# Design review: a minibinder against a bacterial CBS domain protein

The starting design was an 88-residue minibinder that laid its first strand along a loop of a bacterial CBS domain-containing protein. Its next two strands faced a target helix, and its loops reached charged residues nearby.

Target sequence: MLHIRDIMTTRVATVSMDDRLSVIKEIFEQAHFRHLLVLEEEELVGVISDRDLFRAISPYLDSEAEMSRDTETLNRRAHQIMSRHPITIAPQLTVREGVKLMLEKNVSCLPVLENGALVGIISWKDLLRAALDSDAF

Starting binder: EKERGIAEIRLFEPDGELYAIIRVYDLNGKLVYHEVVSGLEPGSISTKTVKLTDVDNPKKTVYADDLIIDSTDPTVTRYTAPVVLKKQ

Computed backbone of the complex, before any changes:
């Protein structure tokens, strides 16, 4: 029986509460994933999706119409746009319990907490990879 | 012209591709530069010249020559190292 800890990604993309949207935009532009976890002194406090970012920044960034007030939207901080109280999962739960939770809460990823500390993340892609490796299909 | 600082290197590896977030702090502990580095080989040591973006003025940049990005220990997700910066 597989557990969340057996399939989770431990090198998790995180930012600090006080990181500016400029770094968050760069991360989403460079990397092909949709969510960043927000930490306050190693404690998980929120999540930012690429959609949250694009709603928060000026649509004129990197265009010929860009003005200084548009680039100033990049000085906003992670905590100003994050969703608080993300749905999380414990590493000792089963993969089945993880799938059920994702479906019930309509989320595409779950941060993994152990004793209040972020220890990993799981996504639909992690679940699908585990299914392929186990011949569950 | 050279500027000294501390680089925080945070590694993340979605879908098996390795990335690093580089955050550079001045000697007073203030975050001054950042950048995202892609195209890294997991489990290796990479030496790169990294163009770093000023956090307060995204059009202003500096360079870190020979920045070492070490991903050989899979249990390490974050570390710091001294860095010397140059203007272009």
């Amino acid at each position: 029986m597989l557990h969340i800890r057996d399939i989770m990604t431990t090198r998790v993309a995180t930012v600090s509460m006080d990181d500016r949207l400029s770094v968050i935009k760069e991360i989403f532009e460079q990397a092909h994933f949709r969510h960043l976890l927000v930490l306050e002194e190693e404690e998980l406090v929120g999540v930012i999706s690429d959609r949250d970012l694009f709603r928060a920044i000026s649509p004129y960034l990197d265009s010929e119409a860009e003005m200084s007030r548009d680039t100033e939207t990049l000085n906003r901080r992670a905590h100003q746009i994050m969703s608080r109280h993300p749905i999380t999962i414990a590493p000792q739960l089963t993969v089945r319990e993880g799938v059920k939770l994702m479906l019930e809460k309509n989320v595409s990823c779950l941060p993994v907490l152990e004793n209040g500390a972020l220890v990993g993340i799981i996504s639909w892609k992690d679940l699908l990879r585990a299914a392929l490796d186990s011949d569950a299909f | 012209e050279k500027e000294r600082g501390i680089a925080e290197i945070r590694l993340f590896e979605p879908d098996g591709e390795l990335y690093a977030i580089i955050r550079v702090y001045d000697l007073n502990g203030k975050l001054v530069y950042h950048e995202v580095v892609s195209g890294l080989e997991p489990g290796s040591i990479s030496t790169k010249t990294v163009k770093l973006t000023d956090v307060d003025n995204p059009k202003k940049t500096v360079y870190a020559d020979d920045l070492i990005i070490d991903s050989t220990d899979p249990t390490v997700t974050r570390y710091t190292a001294p860095v010397v910066l140059k203007k272009q």

All structures and binding effects described here were computed, and none was measured. Each step mutated the parent sequence, the best binder up to that point, and only improvements were carried forward.

## 1. Valine 36 to histidine and serine 71 to alanine

On the binder's third strand, Val36 rested against target Glu26, Ile27 and Gln30, while binder loop residue Ser71 made a backbone hydrogen bond to target Arg11. The pair was predicted to diminish binding. The variant could not be placed reliably on the target, leaving the cause unresolved.

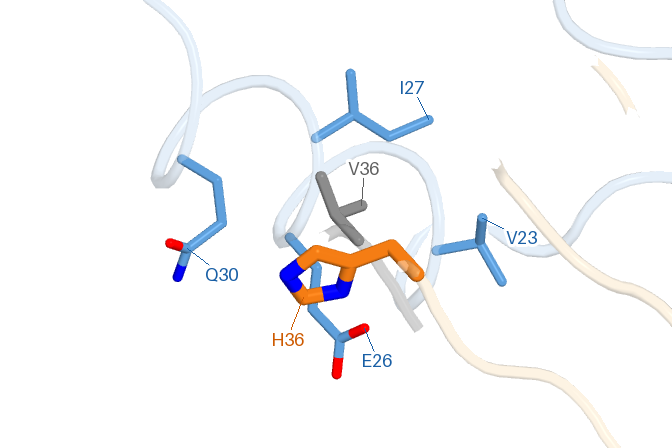
Valine 36 to histidine, with the old side chain gray, the new one orange, and target Val23, Glu26, Ile27 and Gln30 blue. Dashes in these pictures mark polar contacts in a single prediction; the discussion ignores those that don't recur across predictions.

## 2. Aspartate 15 to leucine

Asp15, in a binder loop, formed a salt bridge with target Lys125. Predicted affinity fell with leucine. No dependable bound structure emerged, but losing the complementary charge was a plausible cause.

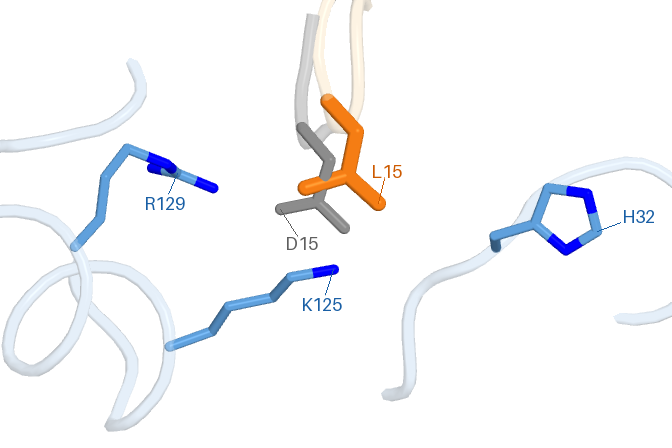
Aspartate 15 to leucine, with target His32, Lys125 and Arg129.

## 3. Serine 71 to glutamine

Binder Ser71, with its backbone hydrogen bond to target Arg11, was now mutated alone. The variant ranked worse. Its placement was too uncertain for contacts to explain why.

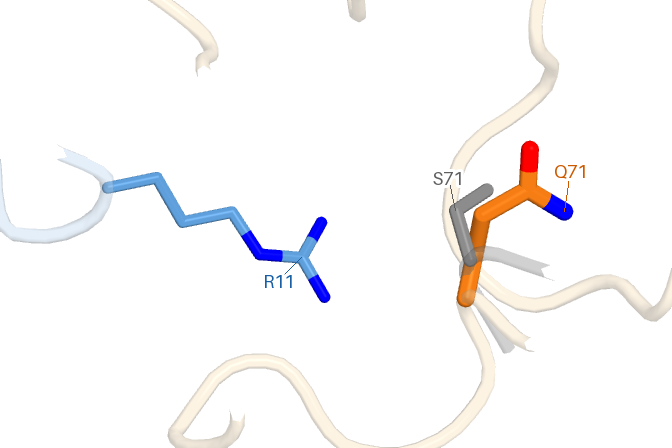
Serine 71 to glutamine, with target Arg11.

## 4. Arginine 10 to glutamine and proline 14 to serine

On the binder's first strand, Arg10 hydrogen-bonded to target Thr14 and paired with target Glu42, while Pro14 lay against target Phe33. Predicted affinity rose sharply, and both mutations entered the parent sequence.

Gln10 hydrogen-bonded to both backbone and side chain of target Thr14, which binder Arg78 now also reached. Ser14 stayed against target Phe33. Richer hydrogen bonding or a strand freed from proline's constraint may have helped, but neither mutation was tested alone.

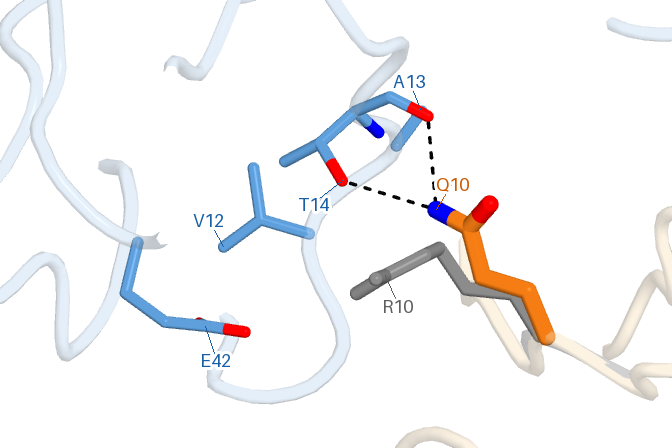
Arginine 10 to glutamine, with target Val12, Ala13, Thr14 and Glu42.

## 5. Leucine 11 to alanine and glutamate 35 to asparagine

Binder Leu11 leaned on target Arg11, and binder Glu35 sat near the like charge of target Glu26. This variant scored below the parent sequence.

Both new side chains only grazed those partners. Binder Leu18 came against target Arg11, but binder Val76 lost its backbone hydrogen bond there. Poorer packing may have outweighed any relief from repulsion.

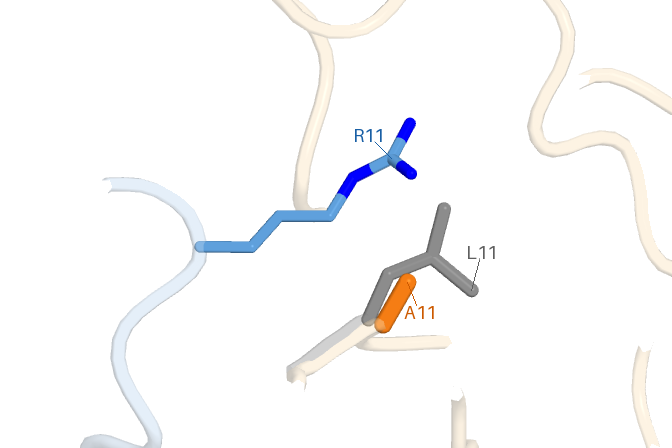
Leucine 11 to alanine, with target Arg11.

## 6. Threonine 77 to lysine

Thr77, in a binder loop, touched target Arg11. Predicted affinity was essentially unchanged, so threonine stayed. Lys77 met target Thr10 instead, apparently an even trade.

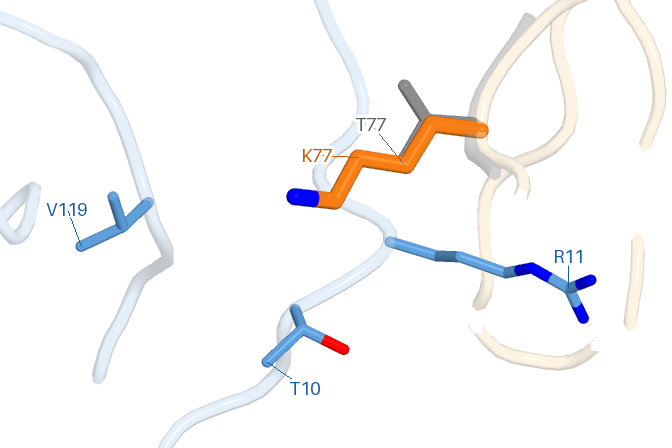
Threonine 77 to lysine, with target Thr10, Arg11 and Val119.

## 7. Phenylalanine 12 to alanine

Phe12, on the binder's first strand, contacted target Ala13, Ala31 and Phe33. Alanine was predicted to boost binding and was kept.

Ala12 still touched target Ala13 and Phe33, while binder Ser14 and Tyr19 gained hydrogen bonds to target His32. Removing the ring probably let these neighbors settle closer, outweighing packing lost at target Arg20 and Ser22.

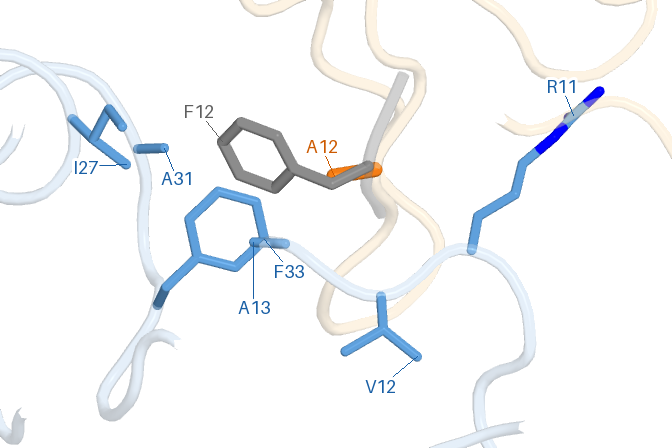
Phenylalanine 12 to alanine, with target Ala13, Ile27, Ala31 and Phe33.

## 8. Leucine 11 to aspartate

The binder's first-strand Leu11 offered target Arg11 a nonpolar surface. Aspartate was expected to hurt binding.

Despite its opposite charge, Asp11 hardly reached that arginine, which also lost its salt bridge with binder Glu13 and backbone hydrogen bonds with binder Asp73 and Val76. Leucine's bulk probably held the arginine in place for these partners.

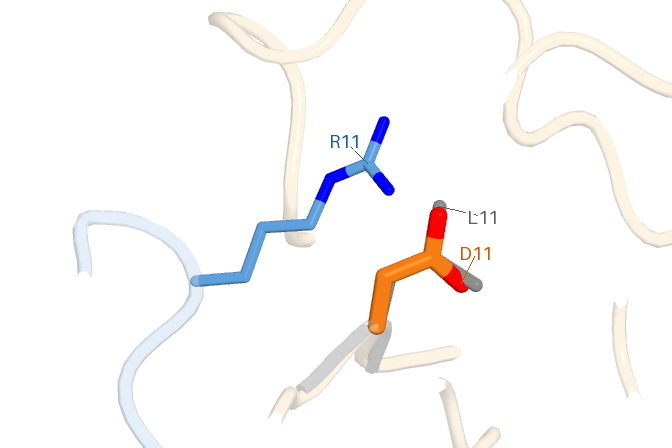
Leucine 11 to aspartate, with target Arg11.

## 9. Leucine 11 to phenylalanine

Binder Leu11, still against target Arg11, next became aromatic. The variant ranked about level and was not kept. Phe11 preserved the contact, suggesting that either large nonpolar side chain could serve.

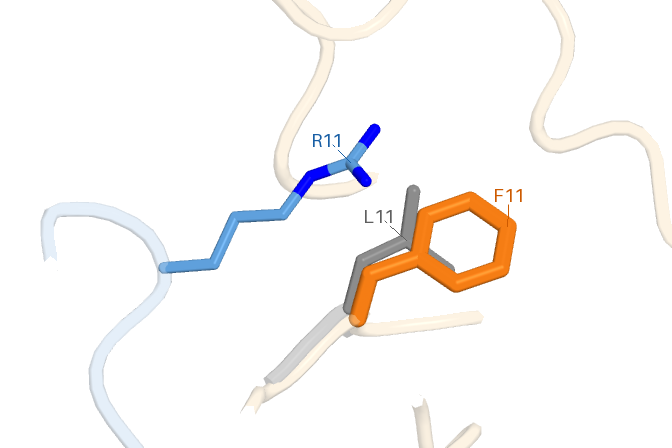
Leucine 11 to phenylalanine, with target Arg11.

## 10. Histidine 34 to phenylalanine and serine 71 to glutamine

The binder's third-strand His34 touched target Val23 and hydrogen-bonded to target Glu26; binder Ser71 had its backbone bond to target Arg11. Predicted affinity held steady, and the parent sequence stood.

Phe34 lay across target Val23, Glu26 and Ile27, while Gln71 only brushed target Arg11, which lost contacts with binder Glu13 and Val76. Since Gln71 alone had ranked worse in an earlier parent sequence, the ring may have offset a cost.

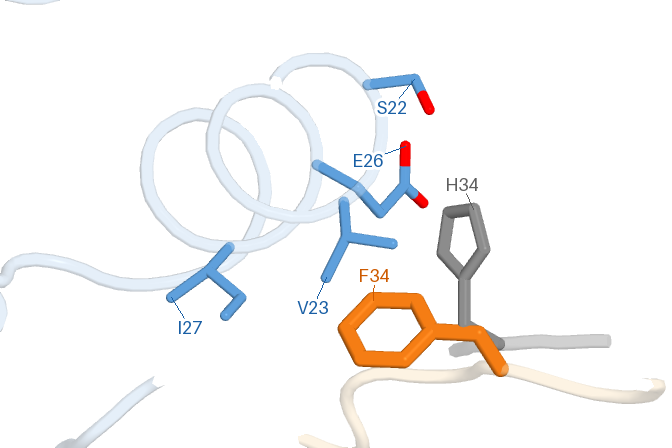
Histidine 34 to phenylalanine, with target Ser22, Val23, Glu26 and Ile27.

## 11. Valine 36 to tyrosine

Binder Val36 fitted against the target helix at Glu26, Ile27 and Gln30, with a backbone hydrogen bond to that glutamate. With tyrosine, predicted affinity fell steeply.

Tyr36 engaged only target Gln30, and binder Tyr19 lost its bond to the backbone of target His32. The ring was probably too large for valine's niche.

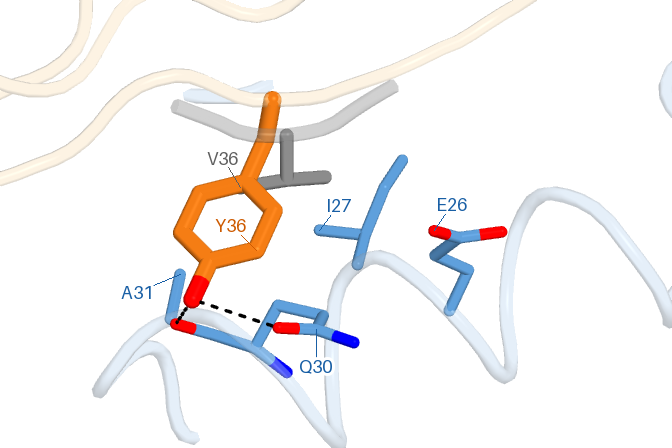
Valine 36 to tyrosine, with target Glu26, Ile27, Gln30 and Ala31.

## 12. Alanine 12 to methionine and arginine 23 to histidine

Binder Ala12 touched target Ala13 and Phe33, and Arg23, on the binder's second strand, formed a salt bridge with target Asp19. The pair ranked far worse.

Met12 kept alanine's partners, but His23 scarcely reached target Asp19, and binder Tyr19 lost its hydrogen bonds to target His32. Added bulk, the missing salt bridge or both could have been responsible.

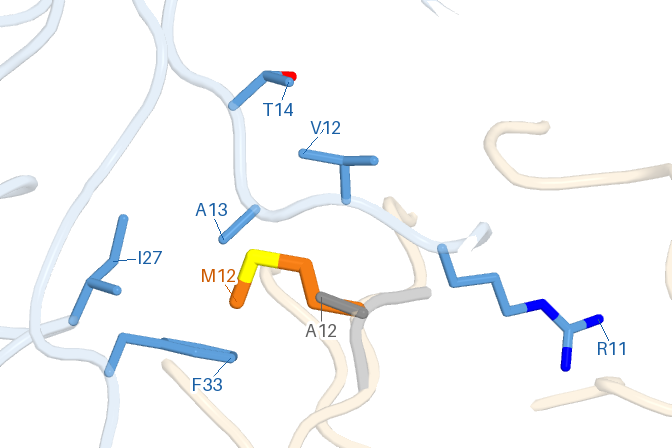
Alanine 12 to methionine, with target Ala13, Ile27 and Phe33.

## 13. Alanine 12 to leucine

Binder Ala12, beside target Ala13 and Phe33, now changed alone. Leucine scored far below the parent sequence. It touched the same residues, but binder Ser14 and Tyr19 lost their hydrogen bonds to target His32, suggesting that bulk here propped the surfaces apart.

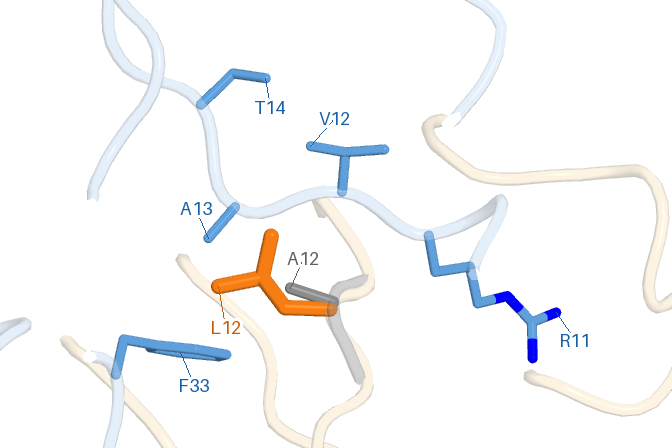
Alanine 12 to leucine, with target Val12, Ala13 and Phe33.

## 14. Arginine 23 to tyrosine

Binder Arg23 paired with the charge of target Asp19. Predicted affinity rose, and tyrosine joined the parent sequence. Tyr23 hydrogen-bonded to target Asp19 and rested against both it and target Val23, probably helping by adding nonpolar contact while retaining a polar link.

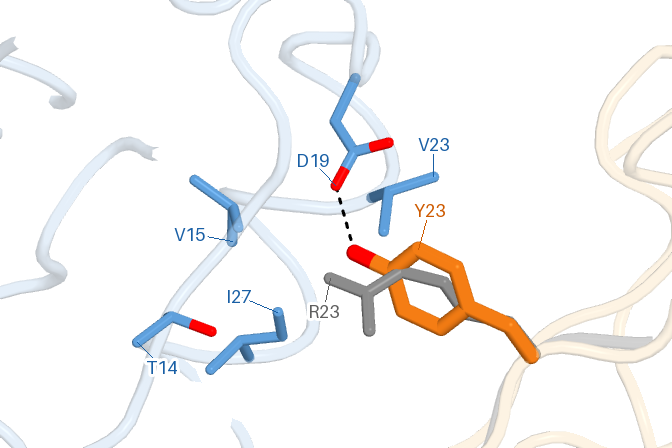
Arginine 23 to tyrosine, with target Val15, Asp19, Val23 and Ile27.

## 15. Aspartate 73 to glutamine

Asp73, in a binder loop, made a backbone hydrogen bond to target Arg11. The variant scored about the same and was not kept. Gln73 retained the bond, which evidently depended little on the side chain.

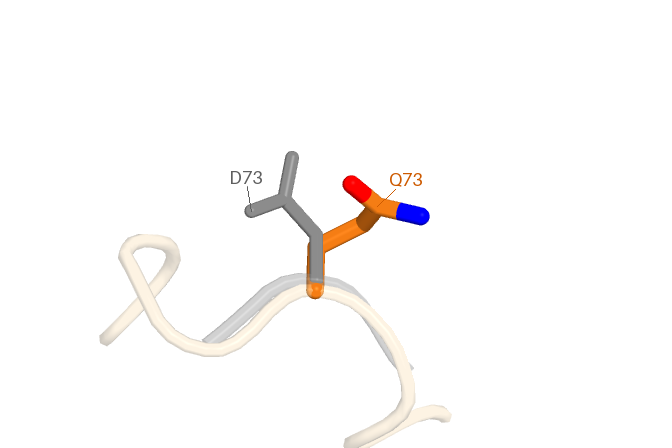
Aspartate 73 to glutamine, with no target residue near enough to draw.

## 16. Valine 36 to serine and glycine 43 to tyrosine

Binder Val36 contacted target Ile27 and Gln30, whereas Gly43, in a binder loop, had no lasting target partner. Together the mutations were predicted to diminish binding greatly.

Ser36 hydrogen-bonded to target Glu26 but left target Ile27, and Tyr43 merely skimmed target Arg11. Binder Gln10 and His34 also lost hydrogen bonds. Lost nonpolar packing would fit step 11, though replacing a flexible glycine may have contributed.

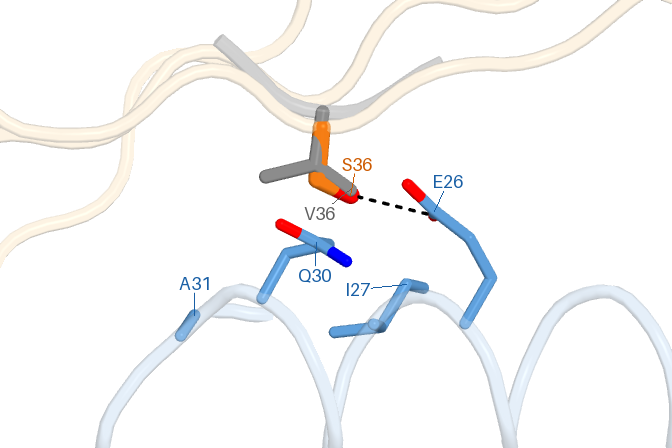
Valine 36 to serine, with target Glu26, Ile27, Gln30 and Ala31.

## The best design and what the target wants

The step 14 design ranked best, far above the start. It carried arginine 10 to glutamine, phenylalanine 12 to alanine, proline 14 to serine and arginine 23 to tyrosine.

Final binder: EKERGIAEIQLAESDGELYAIIYVYDLNGKLVYHEVVSGLEPGSISTKTVKLTDVDNPKKTVYADDLIIDSTDPTVTRYTAPVVLKKQ

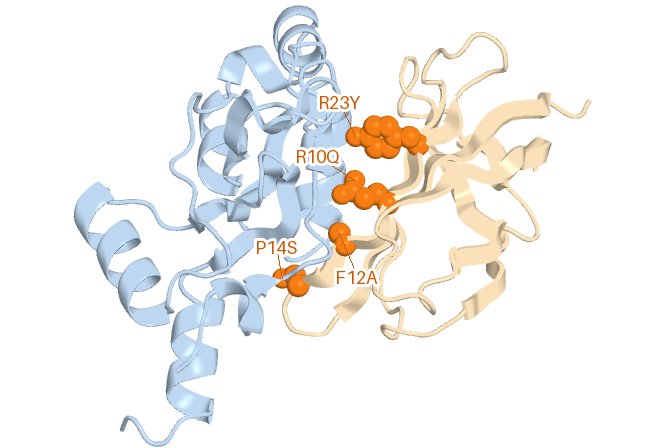
The final complex, with the target pale blue, the binder pale orange and side chains that differ from the start as orange spheres.

The predictions favored a small side chain at binder position 12, apparently letting binder Ser14 and Tyr19 reach target His32. Binder Gln10, bonded to target Thr14, was favored jointly with Ser14. Target Arg11 was best served by leucine or phenylalanine at binder position 11, alongside binder Glu13 and the loop backbone at positions 71, 73 and 76. Toward the target helix, the predictions preferred tyrosine at binder position 23 and compact, nonpolar valine at 36. Acidic binder Asp15 suited target Lys125 and Arg129.

The predictions argued against bulk at binder position 12, aspartate at 11, leucine at 15, tyrosine at 36 and glutamine alone at 71. Alanine at 11 or 71, histidine at 23, and serine or histidine at 36 also warranted caution, though each ranked worse only as part of a pair.